Interviewer: What chemical problem does this site pose?

Designer: The target, a response regulator from Pseudomonadota, presents aromatic and aliphatic side chains among several arginines. A binder has to cover the greasy groups while accommodating positive charges that are costly to bury unpaired. The structures discussed here are models, and every gain, loss or lack of change in binding is computed rather than measured.

Interviewer: The target sequence is: MARKHILIVDDSPTDVQALTDQLGQIGDFEISVATDGEEGVKKANDLLPDLILMDIVMPGMNGFRATREITRTEKTAHIPVLIVTTKEQMSDNIWAIRQGACGFLNKPVDLQELKPLVEEALA

The starting design, an 87-residue minibinder, is: PEEAYKLIEEIRELIRELFENDPYYRETAIDILEFAREDIESNPEDAIQDLKDLVVYIVDKSDDEELIEKIKELIEELIEEIRALSQ

Co-folded model of the target and the binder:
Amino acid sequence: MARKHILIVDDSPTDVQALTDQLGQIGDFEISVATDGEEGVKKANDLLPDLILMDIVMPGMNGFRATREITRTEKTAHIPVLIVTTKEQMSDNIWAIRQGACGFLNKPVDLQELKPLVEEALA
Amino acid sequence: PEEAYKLIEEIRELIRELFENDPYYRETAIDILEFAREDIESNPEDAIQDLKDLVVYIVDKSDDEELIEKIKELIEELIEEIRALSQ
């Protein structure tokens, strides 16, 4: 059975490691990482992951624009994007959904919240 | 489309004033406005929805009622311009 591929777009090595560890508790996933929005868009196009976990605040292209680019490009429009952000960006979740995200999570990420969203996005 | 783009520049300057001391809110509001700008000619209904989302955002994040009303008036004028272009 082919492993599902998850792309993490986040400029924080600590947050990337935490997400990777939590994803390992959910299943056996192939993990790729991008450290800014532009790299995230490029890797979404190049790798066609099954799910993207997208931070909002990153240098250069932020997560809102990256999500819009991914969801408006025919090749990548099918890929679910789950926003993972801090509580200070929580008030922006409506606008993130408007750009095409399939859901959002607050940092620090709780496994009980992450697991059902990941399983639903990959179903 | 010159009038619509002129209105966008006016709105942008007022957003900078509205969120002078709130760079995160300012950057986010400018992003919403810029998304609308990108869609004016090719995706006018999306541009209009982005402008409506911008109104919701500034009302939620600011207490400056006078400046909010000024921005809202320009946004309504911009929406009318976009609708005229899409005829």
């Amino acid at each position: 059975m082919a492993r599902k591929h998850i792309l993490i777009v986040d400029d924080s090595p600590t947050d990337v490691q935490a997400l990777t560890d939590q994803l390992g508790q959910i299943g056996d996933f192939e993990i790729s990482v991008a450290t800014d929005g532009e790299e995230g868009v490029k890797k979404a196009n190049d790798l066609l992951p099954d799910l993207i976990l997208m931070d909002i605040v990153m240098p250069g292209m932020n997560g809102f624009r990256a999500t819009r680019e991914i969801t408006r490009t025919e090749k990548t429009a099918h890929i679910p994007v789950l926003i993972v952000t801090t509580k200070e960006q929580m008030s922006d979740n409506i606008w993130a959904i408007r750009q095409g995200a399939c859901g959002f999570l607050n940092k620090p990420v709780d496994l009980q919240e992450l697991k059902p969203l990941v399983e639903e996005a990959l179903a | 489309p010159e009038e619509a783009y002129k209105l966008i520049e006016e709105i942008r300057e007022l957003i900078r004033e509205l969120f002078e001391n709130d760079p995160y809110y300012r950057e986010t509001a400018i992003d919403i406005l810029e998304f609308a700008r990108e869609d004016i000619e090719s995706n006018p209904e999306d541009a209009i929805q982005d402008l409506k989302d911008l109104v919701v955002y500034i009302v939620d994040k600011s207490d400056d009622e006078e400046l909010i009303e000024k921005i809202k008036e320009l946004i309504e004028e911009l929406i009318e311009e976009i609708r005229a272009l899409s005829q």

How do they meet?

Designer: Through the binder's helices 2 and 3. In each substitution, the residue changed is the binder's, and the partners it touches are the target's. Each candidate is compared with the reference, the best design so far.

Interviewer: Start with Y24F and F35Y, both on helix 2.

Designer: Y24 rests on V57, while F35 lies against R65, R68, W95 and Q99. The pair is predicted to strengthen binding greatly, and becomes the reference. F24 now reaches I56, V57, N62 and F64, and Y35 settles on R68 and W95. The binder's E27 and D31 form salt bridges to R65, while its E38 and D39 lose theirs to R65 and R68. Shedding a hydroxyl may let ring 24 nestle into the hydrophobic patch, though the credit is shared.

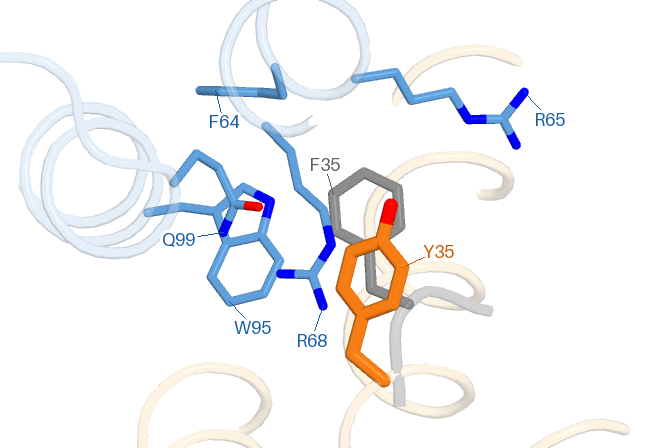
F35Y near the target's R65, R68 and W95, with the old side chain gray, the new one orange and target residues blue. Each close-up shows one of several predicted models, with close polar atoms joined by dashes; the description keeps to bonds found in a majority of the models.

Interviewer: What about T28M with D60S?

Designer: T28 touches F64, and D60, on helix 3, contacts Q89 and hydrogen-bonds to the backbone and side chain of S91. Predicted affinity decreases sharply. No reliable bound arrangement emerges, so I can only suggest that methionine crowds F64 or that serine replaces the carboxylate poorly.

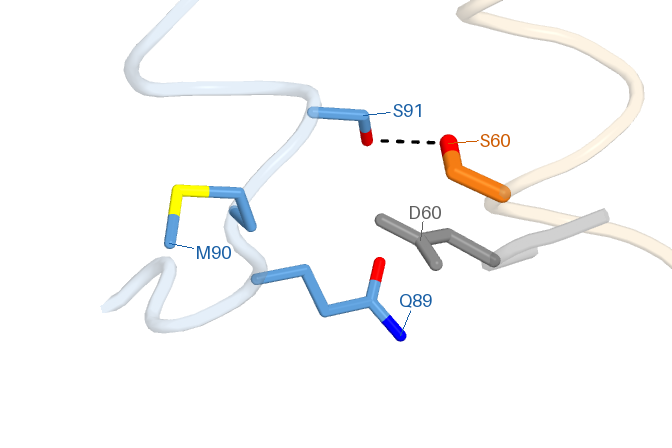
D60S beside the target's Q89, M90 and S91.

Interviewer: And D31Q, Y35L and Q49W together?

Designer: D31 pairs with R65, Y35 covers R68 and W95, and Q49 leans on R98. This candidate is predicted to weaken binding severely, and its placement is uncertain. It removes a charge and a ring while adding bulk elsewhere, any of which could be responsible.

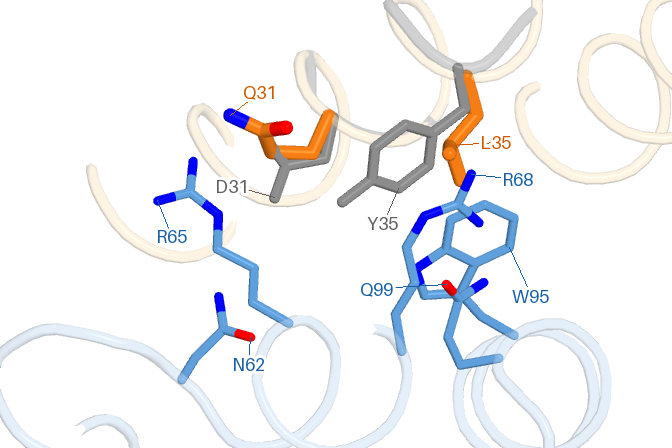
Y35L and D31Q, overlaid on the earlier design's pose, with the target's R65, R68 and W95.

Interviewer: How do F24M and I32F fare?

Designer: F24 occupies the patch around V57, and I32 touches W95. There is a large decrease in predicted affinity, with no dependable model of the complex. Flexible methionine may fill the patch less well than a ring, or phenylalanine may be too bulky beside W95.

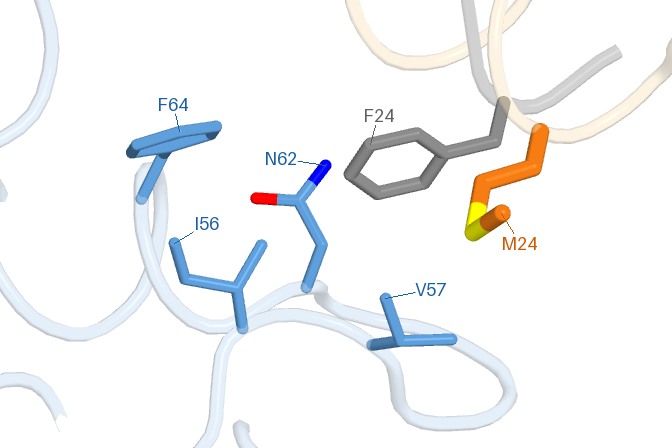
F24M among the target's I56, V57, N62 and F64.

Interviewer: Take Y35D and D53Q.

Designer: Y35 lies on R68 and W95, while D53 touches I94 and pairs with R98. Together they are predicted to weaken binding greatly. D35 makes salt bridges to R68 and R98 and still touches W95, but Q53 keeps only I94, and the binder's Q49 leaves R98. The new ion pairs apparently cannot repay the combined losses, perhaps because aspartate covers little of a tryptophan.

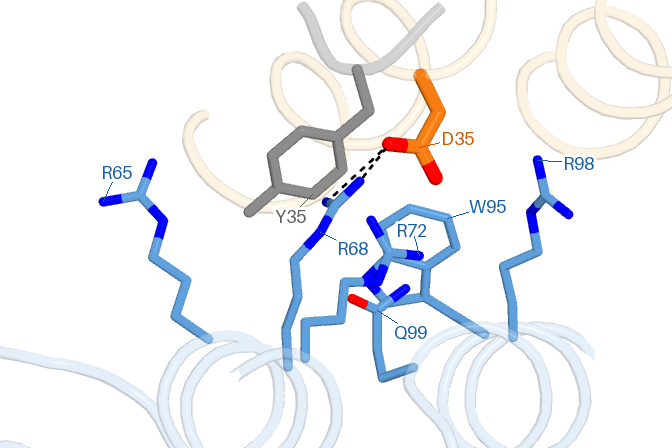
Y35D with the target's R68, W95 and R98.

Interviewer: What happens with D46P, Y57R and D60V?

Designer: All are on helix 3. D46 has a backbone hydrogen bond with R98, Y57 rests on S91, and D60 holds Q89 and S91. Predicted affinity decreases steeply, and the model cannot place the binder with confidence. Proline may disturb the helix, arginine adds charge near an already basic site, and valine has no side-chain hydrogen bonds to offer.

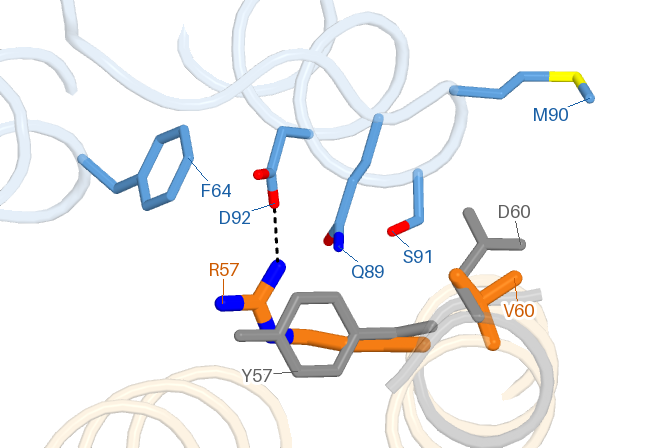
D60V and Y57R near the target's Q89, S91 and D92.

Interviewer: Suppose two tryptophans go in, Q49W and D53W.

Designer: Q49 contacts R98, and D53 contacts I94 and R98. The pair is predicted to weaken binding. W49 lies on I94 and R98, and W53 on I94 and W95, but further along the helix the binder's V56 and Y57 lose S91. The large rings may prop that end away from the target.

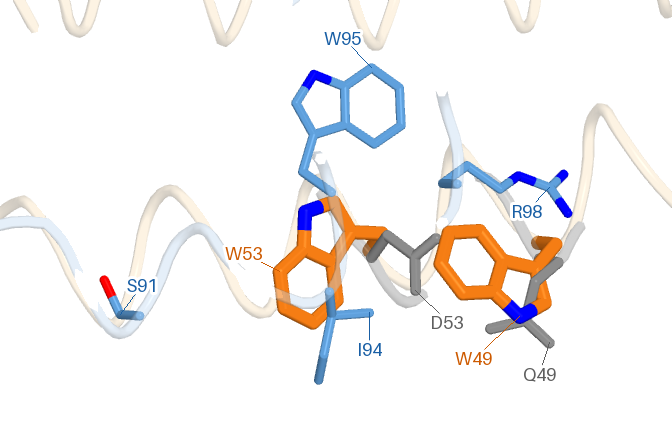
D53W and Q49W against the target's I94, W95 and R98.

Interviewer: What of Y57F with D60A?

Designer: Both original residues meet S91, and D60 also reaches Q89. A large decrease in predicted affinity follows, with no trustworthy binding geometry. Each substitution strips polar oxygen from this edge. I suspect the lost carboxylate, given its hydrogen bonds, but the two effects are not separated.

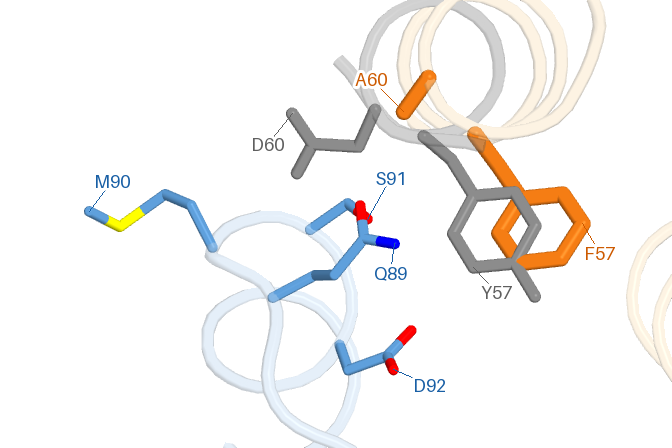
D60A and Y57F by the target's Q89, M90 and S91.

Interviewer: Now F24M with I32V.

Designer: F24 spans I56, V57, N62 and F64, and I32 meets W95. This too is predicted to weaken binding severely, leaving the docking unresolved. F24M has now fared badly with both a larger and a smaller residue at 32, which points toward the missing ring without proving it.

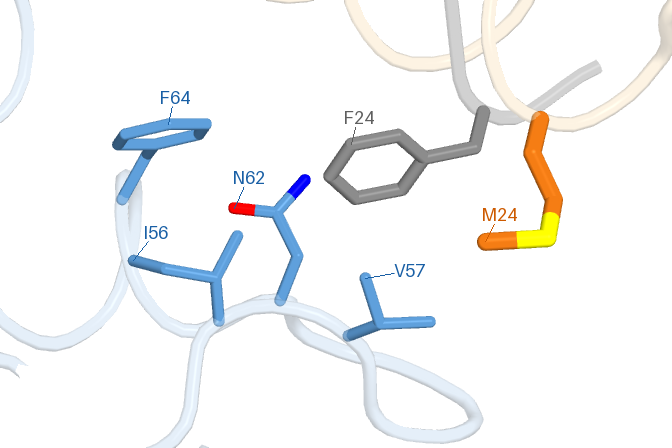
F24M with the target's I56, V57, N62 and F64.

Interviewer: How about I32M and D46E?

Designer: I32 sits against W95, and D46 has its backbone hydrogen bond with R98. Predicted affinity increases, making this the reference. M32 stays on W95, E46 keeps the hydrogen bond and adds a salt bridge to R98, and the binder's D53 gains contact with W95. Glutamate's extra carbon plausibly brings the charge within reach, while methionine may mould itself to the indole ring.

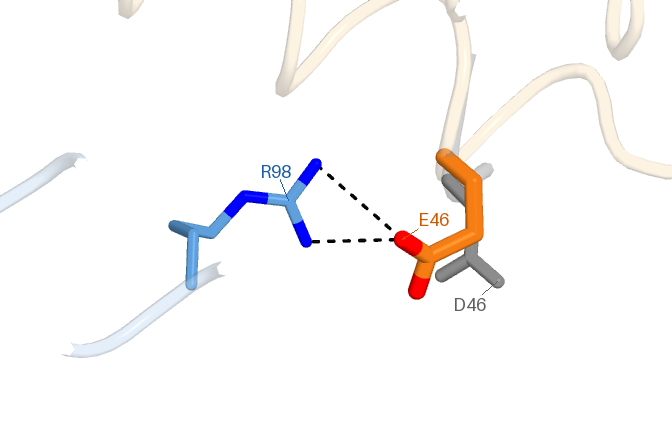
D46E beside the target's R98.

Interviewer: Consider T28N and D31W.

Designer: T28 touches F64, and D31 pairs with R65. They are predicted to weaken binding greatly, and no convincing complex forms in the model. Asparagine puts a polar amide against a phenyl ring, and tryptophan trades an ion pair for bulk, so either could be at fault.

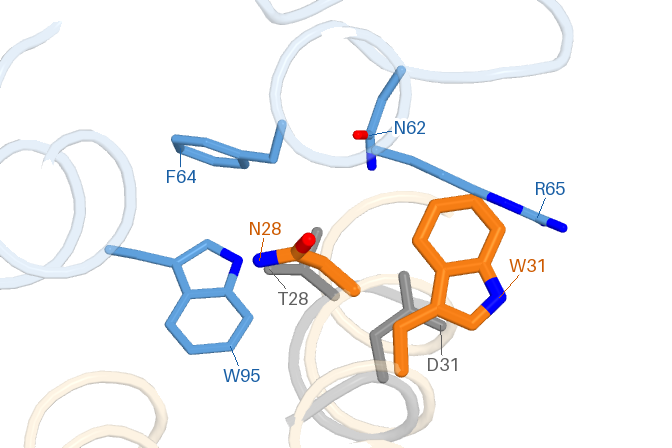
T28N and D31W near the target's F64 and R65.

Interviewer: And Y35R with D53N?

Designer: Y35 covers R68 and W95, and D53 touches W95 while pairing with R98. Predicted affinity decreases markedly. R35 keeps both partners but brings a positive charge close to R68. N53 touches only I94, and the binder's D50 loses W95. Repulsion and poorer coverage of the tryptophan are likely contributors.

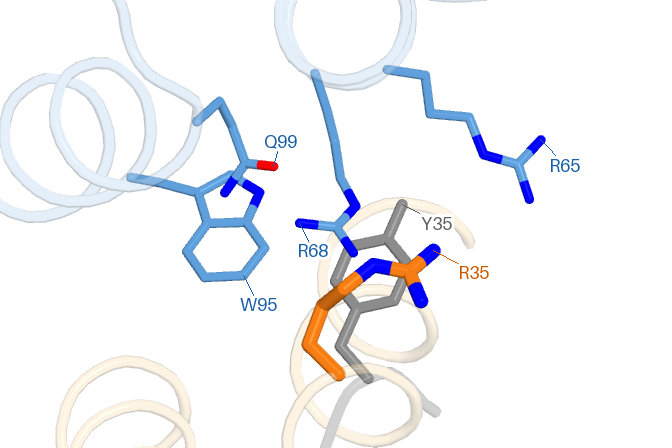
Y35R with the target's R65, R68 and W95.

Interviewer: What comes of Y25F and D60S?

Designer: Y25, on helix 2, only grazes K87, whereas D60 is closely engaged with Q89 and S91. The candidate is predicted to weaken binding by a wide margin. F25 has no lasting partner. S60 retains hydrogen bonds to Q89 and S91, but loses the one to the S91 backbone along with its packing, and the binder's Y57 leaves S91. Serine may be too short to secure this edge.

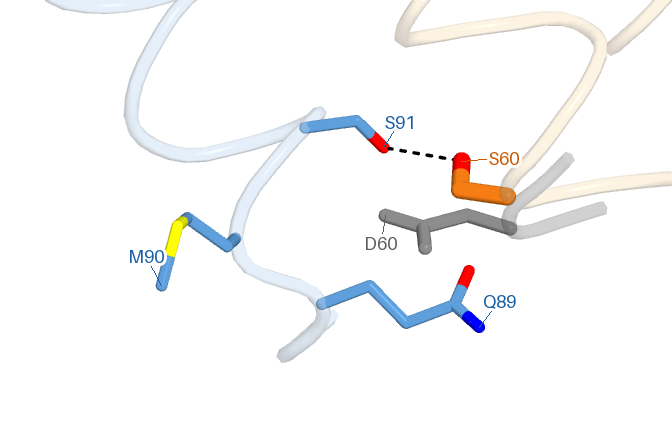
D60S next to the target's Q89, M90 and S91.

Interviewer: Take Y25D and S86A.

Designer: Y25 has that glancing contact with K87, and S86, on helix 4, has no regular partner. Predicted affinity increases, and both enter the reference. D25 still only brushes K87 and A86 stays clear of the target, while the binder's F24 gains K87 and its D50 loses W95. The contacts explain little here. Attraction toward the lysine or alanine's preference for helices might help.

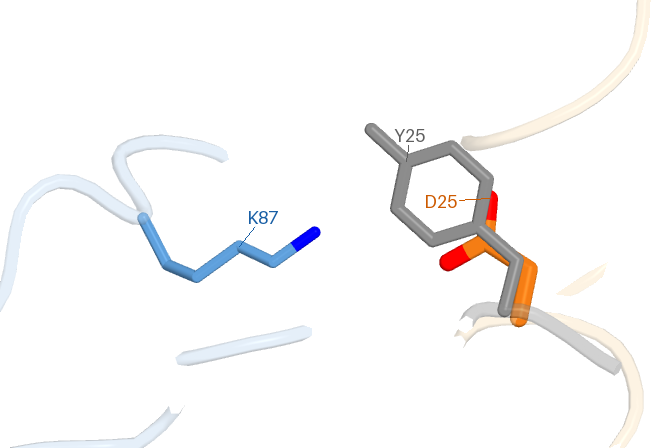
Y25D near the target's K87.

Interviewer: What about D31Y and D60L?

Designer: D31 pairs with R65, and D60 hydrogen-bonds to Q89 and S91. Replacing both is predicted to weaken binding drastically, with no credible placement. Two carboxylates disappear at once, probably leaving their polar partners poorly satisfied.

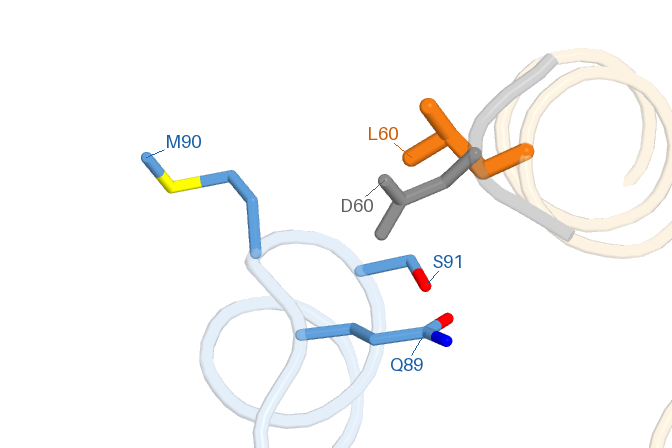
D60L by the target's Q89, M90 and S91.

Interviewer: How do T28V, D53T and D60E fare together?

Designer: T28 touches F64, D53 contacts W95 and pairs with R98, and D60 holds Q89 and S91. The trio is predicted to strengthen binding and becomes the reference. V28 stays on F64, although the binder's F24 loses that contact. T53 lies on I94 and W95, so a salt bridge from 53 is dispensable in this combination. E60 keeps the earlier contacts and adds M90, including a hydrogen bond to its backbone. A longer carboxylate and less polar groups on the hydrophobic surfaces may all contribute.

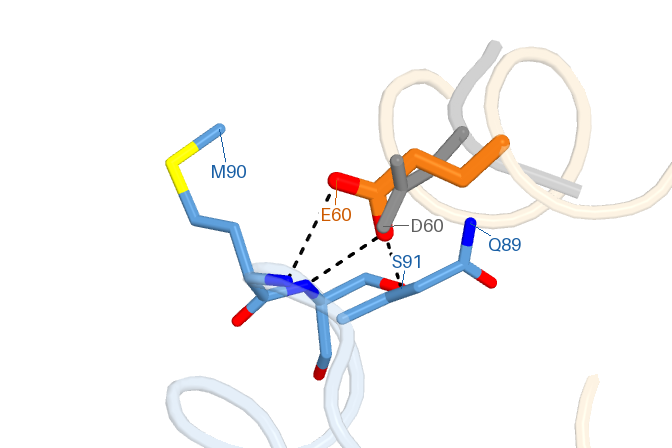
D60E with the target's Q89, M90 and S91.

Interviewer: And D50V with K61R, on helix 3?

Designer: D50 touches W95 again in this reference and pairs with R98. K61 hydrogen-bonds to Q89 and pairs with D92, near the like-charged K87. Predicted affinity decreases. V50 keeps W95 but gives up the salt bridge. R61 keeps D92 and shifts its hydrogen bond to S91, while the binder's E27 loses N62 and R65. The lost ion pairs may account for it, even though the binder's D31 gains one with R68.

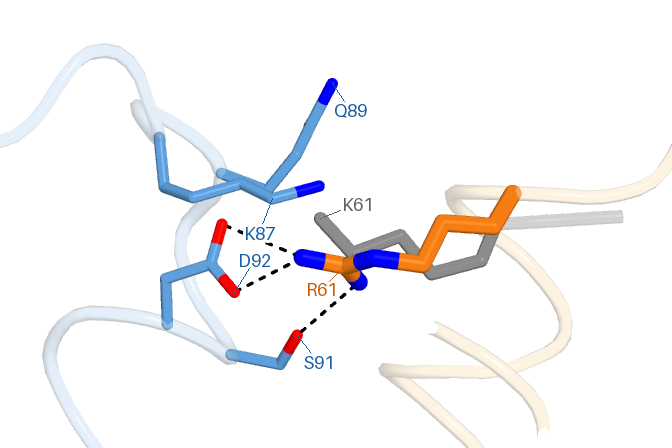
K61R among the target's K87, Q89, S91 and D92.

Interviewer: What happens with F24I, Y35L and Y57H?

Designer: F24 contacts I56, V57, N62 and K87, Y35 covers R68 and W95, and Y57 rests on S91. These substitutions are predicted to weaken binding greatly. I24 reaches only V57, and H57 hardly meets S91. L35 keeps its partners and adds R98, but the binder's D50 and T53 both lose W95. The smaller side chains seem to loosen the fit across both helices.

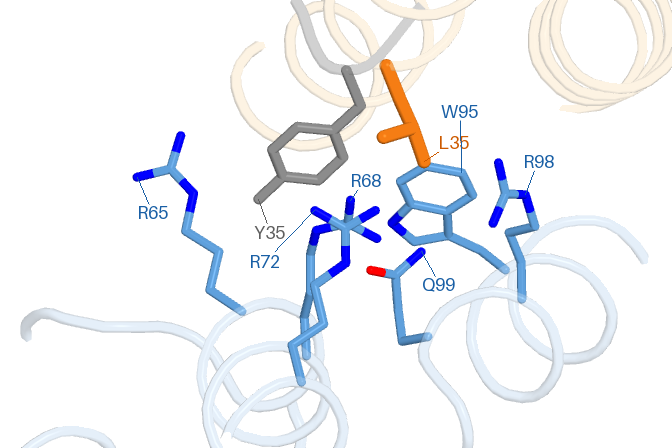
Y35L near the target's R68, W95 and R98.

Interviewer: Which design is best overall?

Designer: The reference carrying Y24F, Y25D, T28V, I32M, F35Y, D46E, D53T, D60E and S86A. Its predicted affinity is far above that of the starting design, and its interface is modelled with confidence.

Its sequence is: PEEAYKLIEEIRELIRELFENDPFDREVAIDMLEYAREDIESNPEEAIQDLKTLVVYIVEKSDDEELIEKIKELIEELIEEIRALAQ

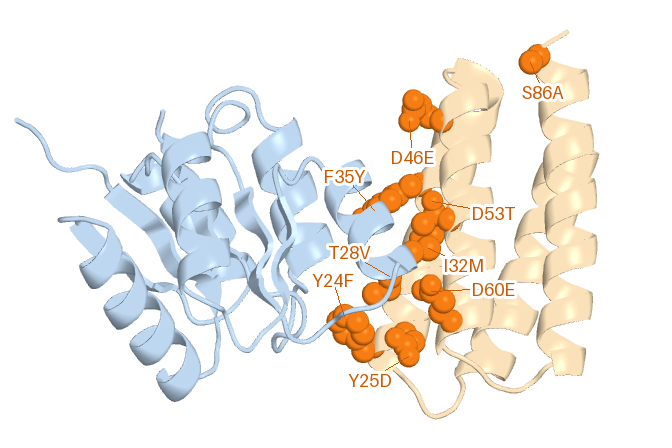
The whole final complex, with the target pale blue, the binder pale orange and side chains that differ from the start as orange spheres.

Interviewer: So what does this target want from a binder?

Designer: The substitutions came in groups, so individual preferences are inferences. On helix 2, the predictions favor phenylalanine at 24 for the target's I56 and V57, a compact side chain such as valine at 28 for F64, and methionine at 32 with tyrosine at 35 for W95. Acids at 27 and 31 meet R65.

On helix 3, they favor acids at 46 and 50 for R98, and a small threonine at 53 against I94 and W95. The edge from Q89 to D92 suits tyrosine at 57, lysine at 61 and a carboxylate at 60, with glutamate reaching more of the target's backbone than aspartate.

They disfavor giving up the rings at 24 and 35, placing positive charge beside R68, crowding 49 and 53 with tryptophans, and removing the acids at 31 or 60.